# Substitutions in a nanobody designed against RsfS

The target is the bacterial ribosomal silencing factor RsfS.

Target sequence: MTKKKLITSRALATIIAQAALDIKAFDLNVIDVRKHIDFADFFVILSGRSDRQVQAICNNILDKCGKKAVSPLGVEGYNSGHWILMDFGDVIVHIFYEETRDFYALDKLWGGAPSIQLKVH

Starting nanobody, numbered sequentially along the chain: QVQLQESGGGLVQPGGSLRLSCAASGRTIRTDFVSWFRQAPGKEREFVAVASGSGRYKFYADSVQGRFTVSRDDAKNTVYLQMNSLKPEDTAVYYCAINLRPRGSPNRYYWGQGTQVTVSS

A model of the two together, with the target as the first chain:
């Protein structure tokens, strides 16, 4: 009897990042937050150029993760497309409309947390 | 047409507490990310805290993590910032802010007028 493999938080972040880049998300930043918050391992932060592209990025992430039997625990902000938060437990995804990302400057809030490189193409 | 009004600022000794309120009018803010920023004299505005529309997801700047708590009261259309263990470096004008896209318009950032917090001996 073969048990299903659990996906690591790094592997999940990589799938998410690739799904977003496939539909032209930009300014990818993956932050290792394990020393700064206790509910997640990584933040995946991405931009889209319109509210509809931000929604499309979210939809593609849902589709690609769903094909690996991974679903988020929660999604917020989808209807506006200004800031979509996807809670995958160990990975939190932030998809911003470009101007909204500059407004919050979320990347800089965790300036002590390292950015990491993922294997995306 | 959304208007934001901060209140609750004042002079407090180090180690003290204040609770700021951000009351919204002209729009129900139940589904919006609502944030707090602060600006000390001669410094750039900095992010302090944000709550998601549901209030389920909350993020804080490193400098205030563990001391400040954001919360929402949707029945009163109001967001709060509870500030504990205040330090002199918390002295600033505090603003609440919301990013909206009015119908047929570009994105807009709506700011309150601010409320002064002064922490000194």
């Amino acid at each position: 009897m073969t048990k299903k493999k659990l996906i690591t938080s790094r592997a999940l972040a990589t799938i998410i990042a690739q799904a977003a880049l496939d539909i032209k998300a930009f300014d990818l930043n993956v932050i290792d937050v394990r020393k700064h918050i206790d509910f997640a391992d990584f933040f995946v932060i991405l931009s889209g150029r319109s509210d509809r592209q931000v929604q499309a990025i979210c939809n593609n992430i849902l589709d690609k993760c769903g094909k690996k039997a991974v679903s988020p625990l929660g999604v917020e902000g989808y209807n506006s497309g200004h800031w979509i938060l996807m809670d995958f437990g160990d990975v939190i995804v932030h998809i911003f409309y470009e101007e909204t990302r500059d407004f919050y400057a979320l990347d800089k809030l965790w300036g002590g947390a390292p950015s990491i490189q993922l294997k995306v193409h | 047409q959304v208007q934001l009004q901060e209140s609750g600022g004042g002079l407090v000794q180090p180690g003290g507490s204040l609770r700021l309120s951000c009351a919204a009018s002209g729009r129900t803010i139940r589904t919006d990310f609502v944030s707090w920023f602060r600006q000390a004299p001669g410094k750039e505005r900095e992010f302090v805290a944000v709550a998601s529309g549901s209030g389920r997801y909350k993020f804080y700047a490193d400098s205030v993590q563990g001391r400040f708590t954001v919360s929402r009261d949707d029945a009163k259309n109001t967001v709060y910032l509870q500030m504990n263990s205040l330090k002199p470096e918390d002295t600033a004008v505090y603003y609440c802010a919301i990013n909206l896209r009015p119908r047929g318009s570009p994105n807009r950032y709506y700011w309150g007028q601010g409320t002064q917090v002064t922490v000194s001996s």

All structures, gains, losses and neutral results described here are computed rather than measured.

## Round 1: S52Y

S52Y replaces a CDR2 serine that hydrogen-bonds to target E76. Predicted binding is greatly reduced, and the starting design remains the reference. The variant cannot be placed reliably, possibly because tyrosine is too large to make the serine's short-range bond.

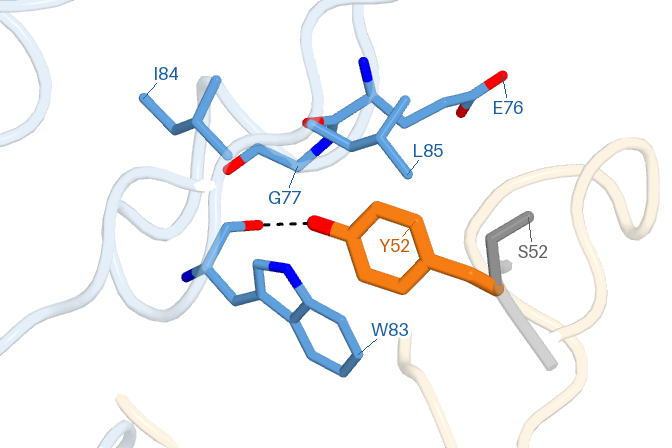
S52Y with the old side chain in gray, the new one in orange and target residues, including E76, W83 and L85, in blue. Throughout, dashed lines are the polar contacts of just the one model drawn; the description keeps to bonds found in a majority of the models.

## Round 2: R101K

R101K changes a CDR3 arginine that forms a salt bridge with target D51 and rests against target H82. The variant outperforms the start in silico and becomes the reference. K101 loses the salt bridge but keeps touching target H82, adding a backbone hydrogen bond to it and a contact with target Y97. The slimmer lysine may fit better against these rings.

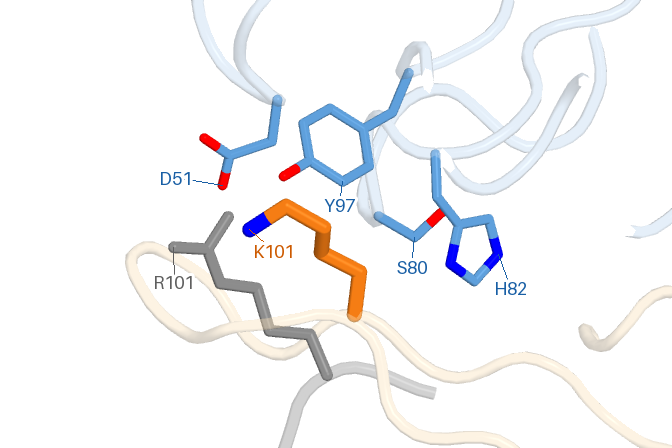
R101K beside target D51, H82 and Y97.

## Round 3: S54N + R103L

Binder S54 hydrogen-bonds to target E76 through both backbone and side chain, while binder R103 lies near the similarly charged target R52. The pair is strongly disfavored by the calculation and yields no dependable pose. Disturbed bonding to E76 may outweigh any relief of charge repulsion.

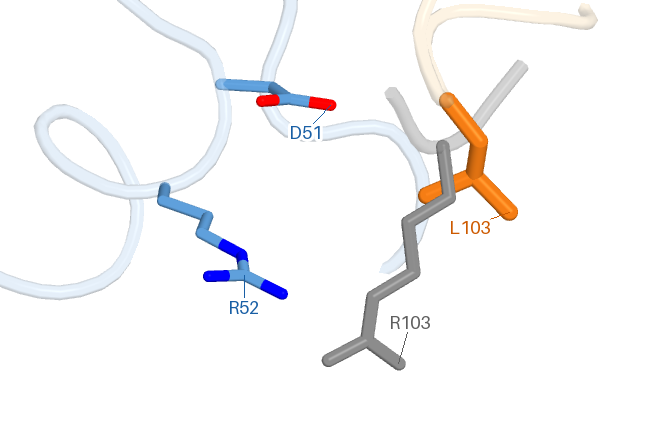
R103L near target D51 and R52.

## Round 4: F33L + R103Y

In CDR1, F33 lies against target E76 and W83; in CDR3, R103 neighbors target R52. Replacing both is predicted to diminish binding sharply. No reliable complex emerges, and the effects of the two substitutions cannot be separated.

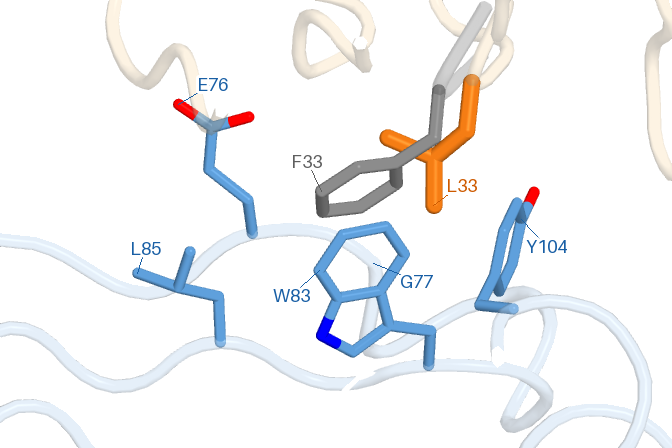
F33L among target E76, W83 and Y104.

## Round 5: F33W + S54I

This round enlarges the binder ring that touches target E76 and W83, and removes the S54 hydroxyl that bonds to E76. The variant underperforms the reference by a wide margin in silico. Its placement is uncertain, but tryptophan may crowd the site, and isoleucine's side chain cannot hydrogen-bond to a carboxylate.

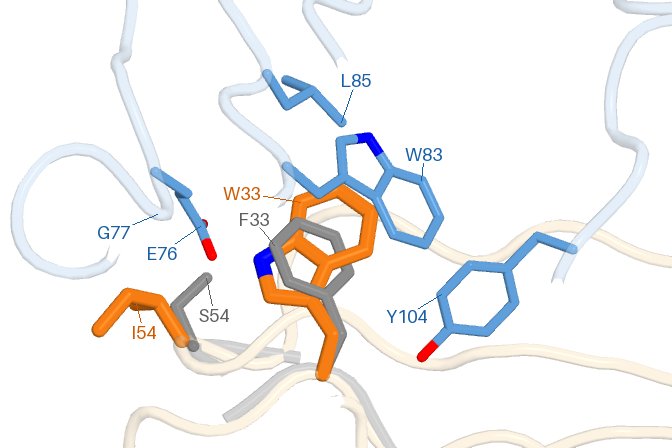
F33W + S54I laid onto the reference pose, with target E76, W83 and Y104.

## Round 6: R103K + Y109Q

Both positions are in CDR3: R103 is close to target R52, and Y109 bonds to the backbone of target E99 while contacting target F103. Predicted binding is reduced. K103 has no persistent partner, and Q109 keeps the F103 contact without the hydrogen bond. Losing that bond or the ring's broad surface may contribute.

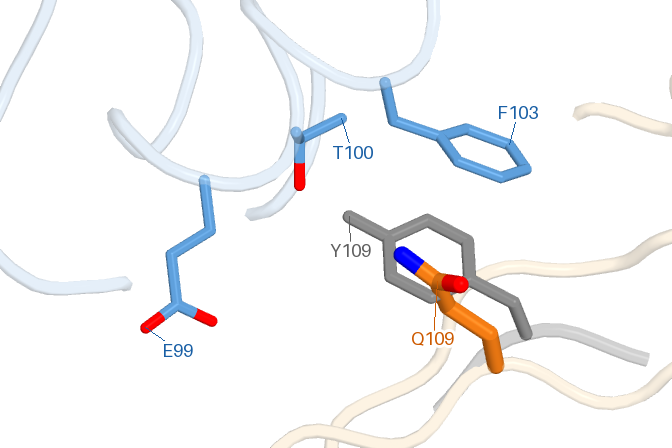
Y109Q with target E99, T100 and F103.

## Round 7: S52P

S52P puts proline in place of a serine bonded to target E76. The calculation strongly disfavors it and finds no trustworthy binding mode. Proline cannot donate a hydrogen bond and may distort CDR2. Together with S52Y, this suggests a need for a small donor here.

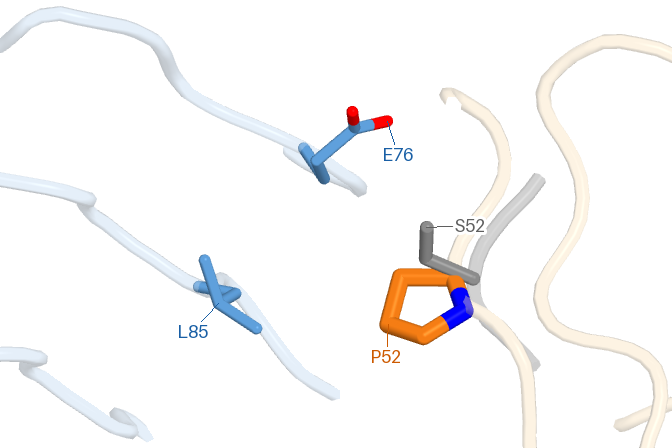
S52P next to target E76 and L85.

## Round 8: N107H

In the reference, N107 of CDR3 touches target Y97 and hydrogen-bonds to target T100. Histidine here is predicted to diminish binding. H107 contacts target Y97 and H82 and bonds to H82 instead of T100. Meanwhile, binder K101 loses its contact with Y97, and binder R103 is no longer near target R52. The bulkier ring may compete with K101 for the same surface.

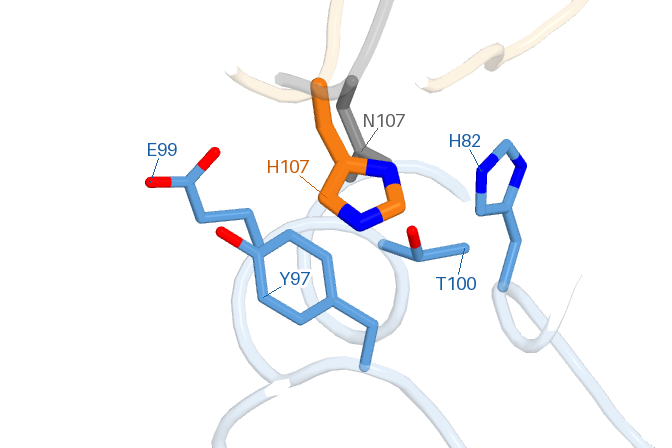
N107H among target H82, Y97 and T100.

## Round 9: S52L + S54R + R56H

All three CDR2 positions face target E76: the serines hydrogen-bond to it, and R56 only grazes it. Predicted binding is much reduced. No well-defined pose is obtained, plausibly because both hydroxyls give way to much larger groups.

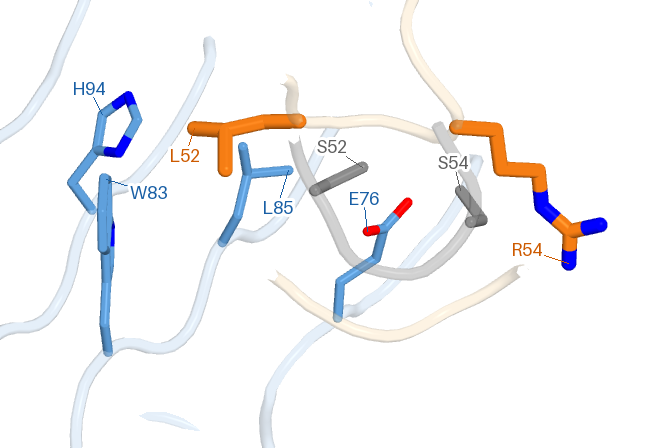
S52L and S54R with target E76, W83 and L85.

## Round 10: V50L + S54K

In CDR2, V50 sits against target W83 and S54 bonds to target E76. The double substitution heavily underperforms in silico, leaving the geometry unresolved. Lysine complements the glutamate's charge but may be too long to replace serine's close bonds, and leucine could also crowd W83.

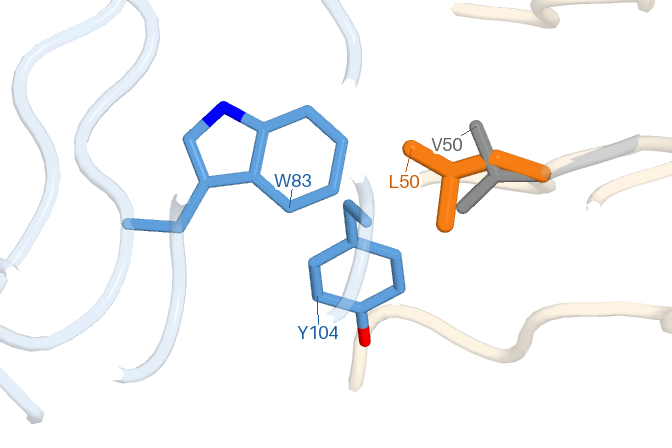
V50L laid onto the reference pose, with target W83 and Y104.

## Round 11: F33I

F33I alone replaces the CDR1 ring that touches target E76 and W83. Predicted binding is greatly reduced, with no reliable placement. Hydrophobicity appears insufficient at this position, and the β-branched side chain may have the wrong shape.

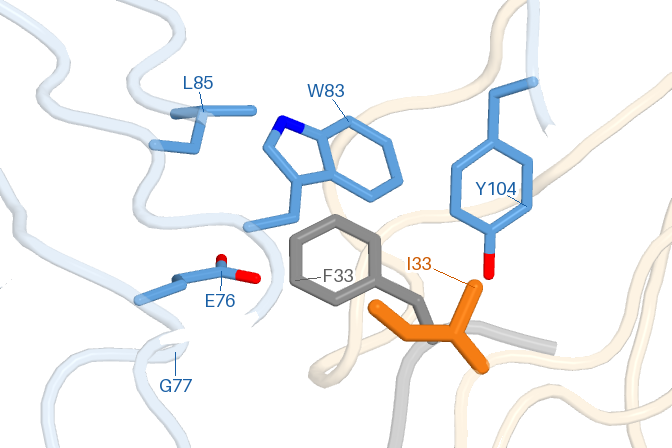
F33I near target E76, W83 and Y104.

## Round 12: S52P + S54T

Both binder serines that bond to target E76 change together. The pair is strongly disfavored by the calculation, and no credible complex results. Threonine retains a hydroxyl, but S52P is damaging by itself, so little can be inferred about S54T.

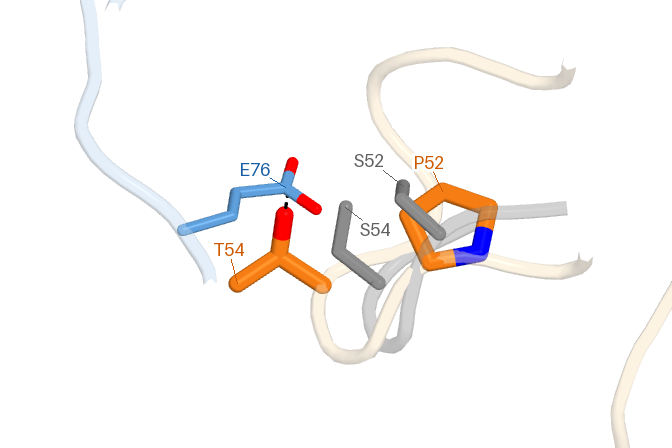
S52P + S54T beside target E76.

## Round 13: Y57Q + G104L

Y57 of CDR2 lies across target E76, L85 and D87 and hydrogen-bonds to D87, whereas G104 of CDR3 has no lasting target contact. The substitutions are predicted to diminish binding severely, and the pose is undetermined. Loss of the tyrosine's packing or of the glycine's flexibility could be responsible.

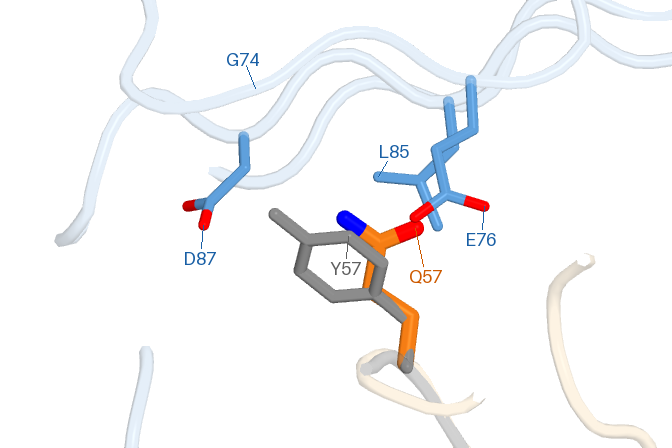
Y57Q laid onto the reference pose, with target E76, L85 and D87.

## Round 14: S54N + Y109I

Binder S54 bonds to target E76, and binder Y109 engages target F103 and the backbone of target E99. In silico, the variant greatly underperforms the reference, which still carries only R101K. It has no dependable pose; disrupting hydrogen bonds in two loops at once is a possible cause.

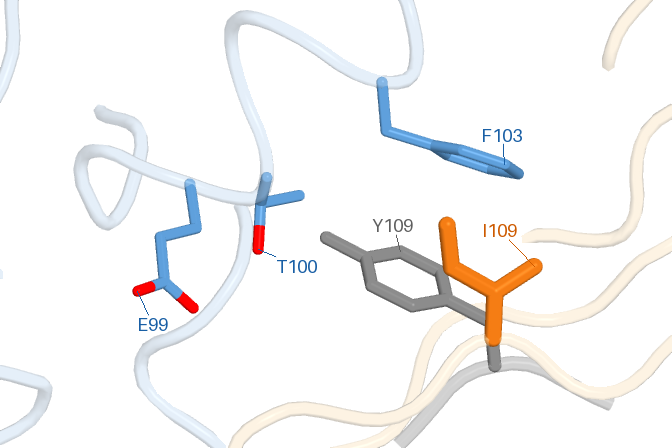
Y109I facing target E99, T100 and F103.

## Round 15: F33P + Y109D

Two binder aromatics are replaced: F33, which touches target E76 and W83, and Y109, which contacts target F103 and bonds to the target E99 backbone. Predicted binding is improved, and both substitutions enter the reference.

P33 nestles against target W83 and Y104 and makes a backbone hydrogen bond with Y104. D109 keeps only the F103 contact. Elsewhere, binder V50 reaches target Y104, and the framework gains hydrogen bonds: a backbone bond from Y60 to target W110, and one from D62 to target H36. Backbone bonds from binder G53 to target E76 and from binder N99 to target H82 disappear.

These scattered changes suggest that the nanobody settles differently on the target. Compact, rigid proline may allow a fit that the bulkier replacements at position 33 do not, although neither substitution is tested alone.

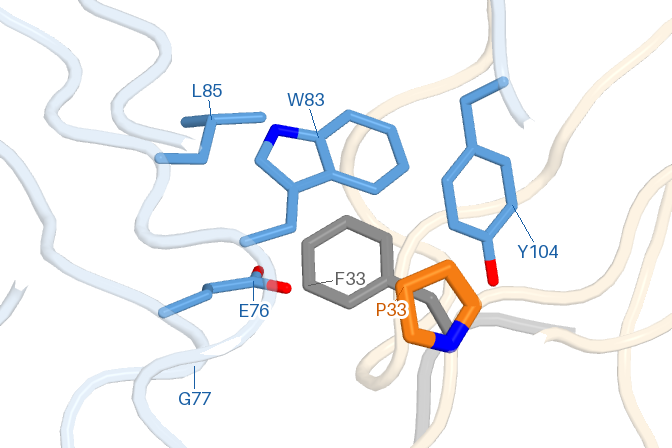
F33P among target E76, W83 and Y104.

## Round 16: R30S + R103D + N107P

In the current reference, R30 of CDR1 and R103 of CDR3 have no consistent target partners, while N107 touches target Y97 and E99 and bonds to target T100. The combination is favored by the calculation and becomes the reference.

S30 and D103 likewise make no stable contacts, and P107 keeps the packing without the bond. Binder N99 gains a backbone hydrogen bond with target Y104, while binder F59 loses touch with target W83. The contacts do not clearly explain the gain; a stiffer CDR3 or less positive charge might contribute.

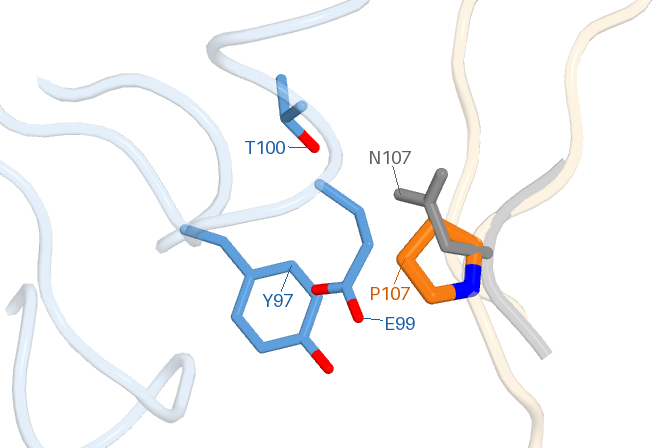
N107P with target Y97, E99 and T100.

## Round 17: R108K

R108K alters a CDR3 residue with no sustained target contact. Predicted binding is essentially unchanged, and the reference keeps R108. Lysine also finds no regular partner, as might be expected of a conservative exchange outside the interface.

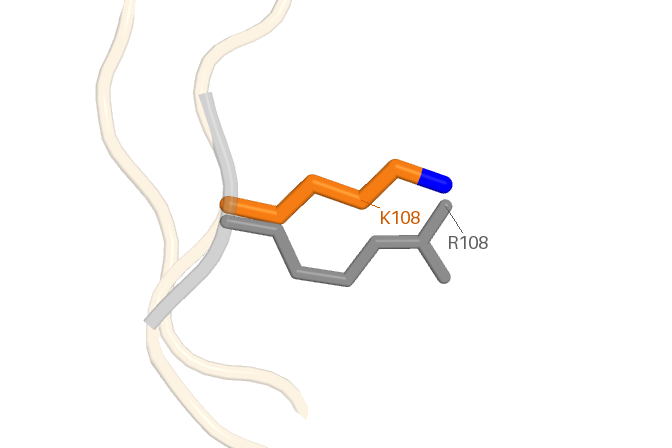
R108K, with no target residue close enough to be drawn.

## Round 18: S35L + F59L + N99K

S35 of CDR1 touches target Y104, and F59 of CDR2 sits among target F43, L85, H94 and W110. N99 of CDR3 contacts target T100, F103 and Y104, with hydrogen bonds to T100 and Y104. The triple substitution is predicted to diminish binding greatly.

L35 adds a contact with target F103. L59 retains target F43 and W110 but trades L85 and H94 for W83 and L106. K99 still touches target T100 and F103 but loses the hydrogen bonds. Binder K101 gains a salt bridge to target D51, yet the hydrogen bonds that binder P33, Y60 and D62 acquired in round 15 are lost. The altered side-chain sizes may unseat that arrangement.

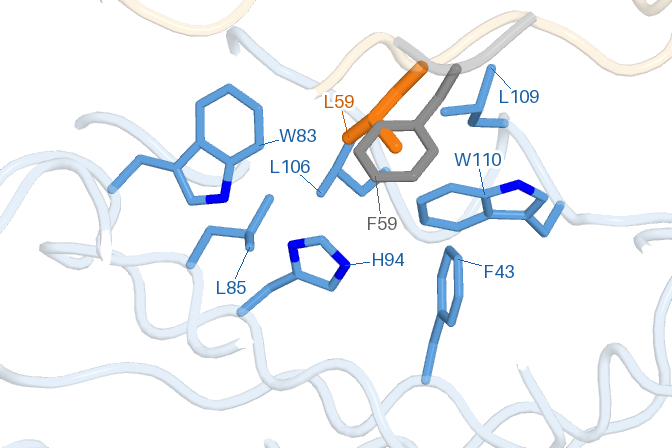
F59L surrounded by target residues including F43, L85, H94 and W110.

## The best design and what the predictions favor

The best design is that of round 16, carrying R30S + F33P + R101K + R103D + N107P + Y109D. It far outperforms the start in silico, and its interface is modelled with moderate confidence.

Final sequence: QVQLQESGGGLVQPGGSLRLSCAASGRTISTDPVSWFRQAPGKEREFVAVASGSGRYKFYADSVQGRFTVSRDDAKNTVYLQMNSLKPEDTAVYYCAINLKPDGSPPRDYWGQGTQVTVSS

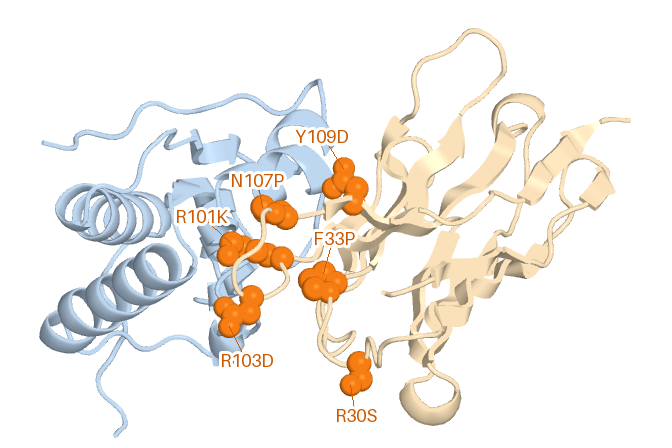
The final complex, with the target in pale blue, the binder in pale orange and side chains that differ from the start as orange spheres.

The predictions favor small hydrogen-bond donors facing target E76, supplied by binder S52 and S54. Tyrosine and proline are each disfavored at 52. Every variant altering S54 also fares poorly, though always alongside other substitutions. Nearby, the favored designs keep two aromatics: Y57, bonded to target D87, and F59, against target F43, L85, H94 and W110.

Around target W83, F103 and Y104, the best model uses compact binder residues (P33, S35, V50, A97 and the hydrogen-bonding N99), with D109 and W111 also against F103. Binder K101 is preferred to arginine beside target H82 and Y97, and framework F47, Y60 and D62 extend the interface. P33, P107 and D109 are supported only as parts of combinations.

Overall, the calculations argue against isoleucine at 33, histidine at 107, and bulky replacements for the small polar residues that bond to target E76 and T100.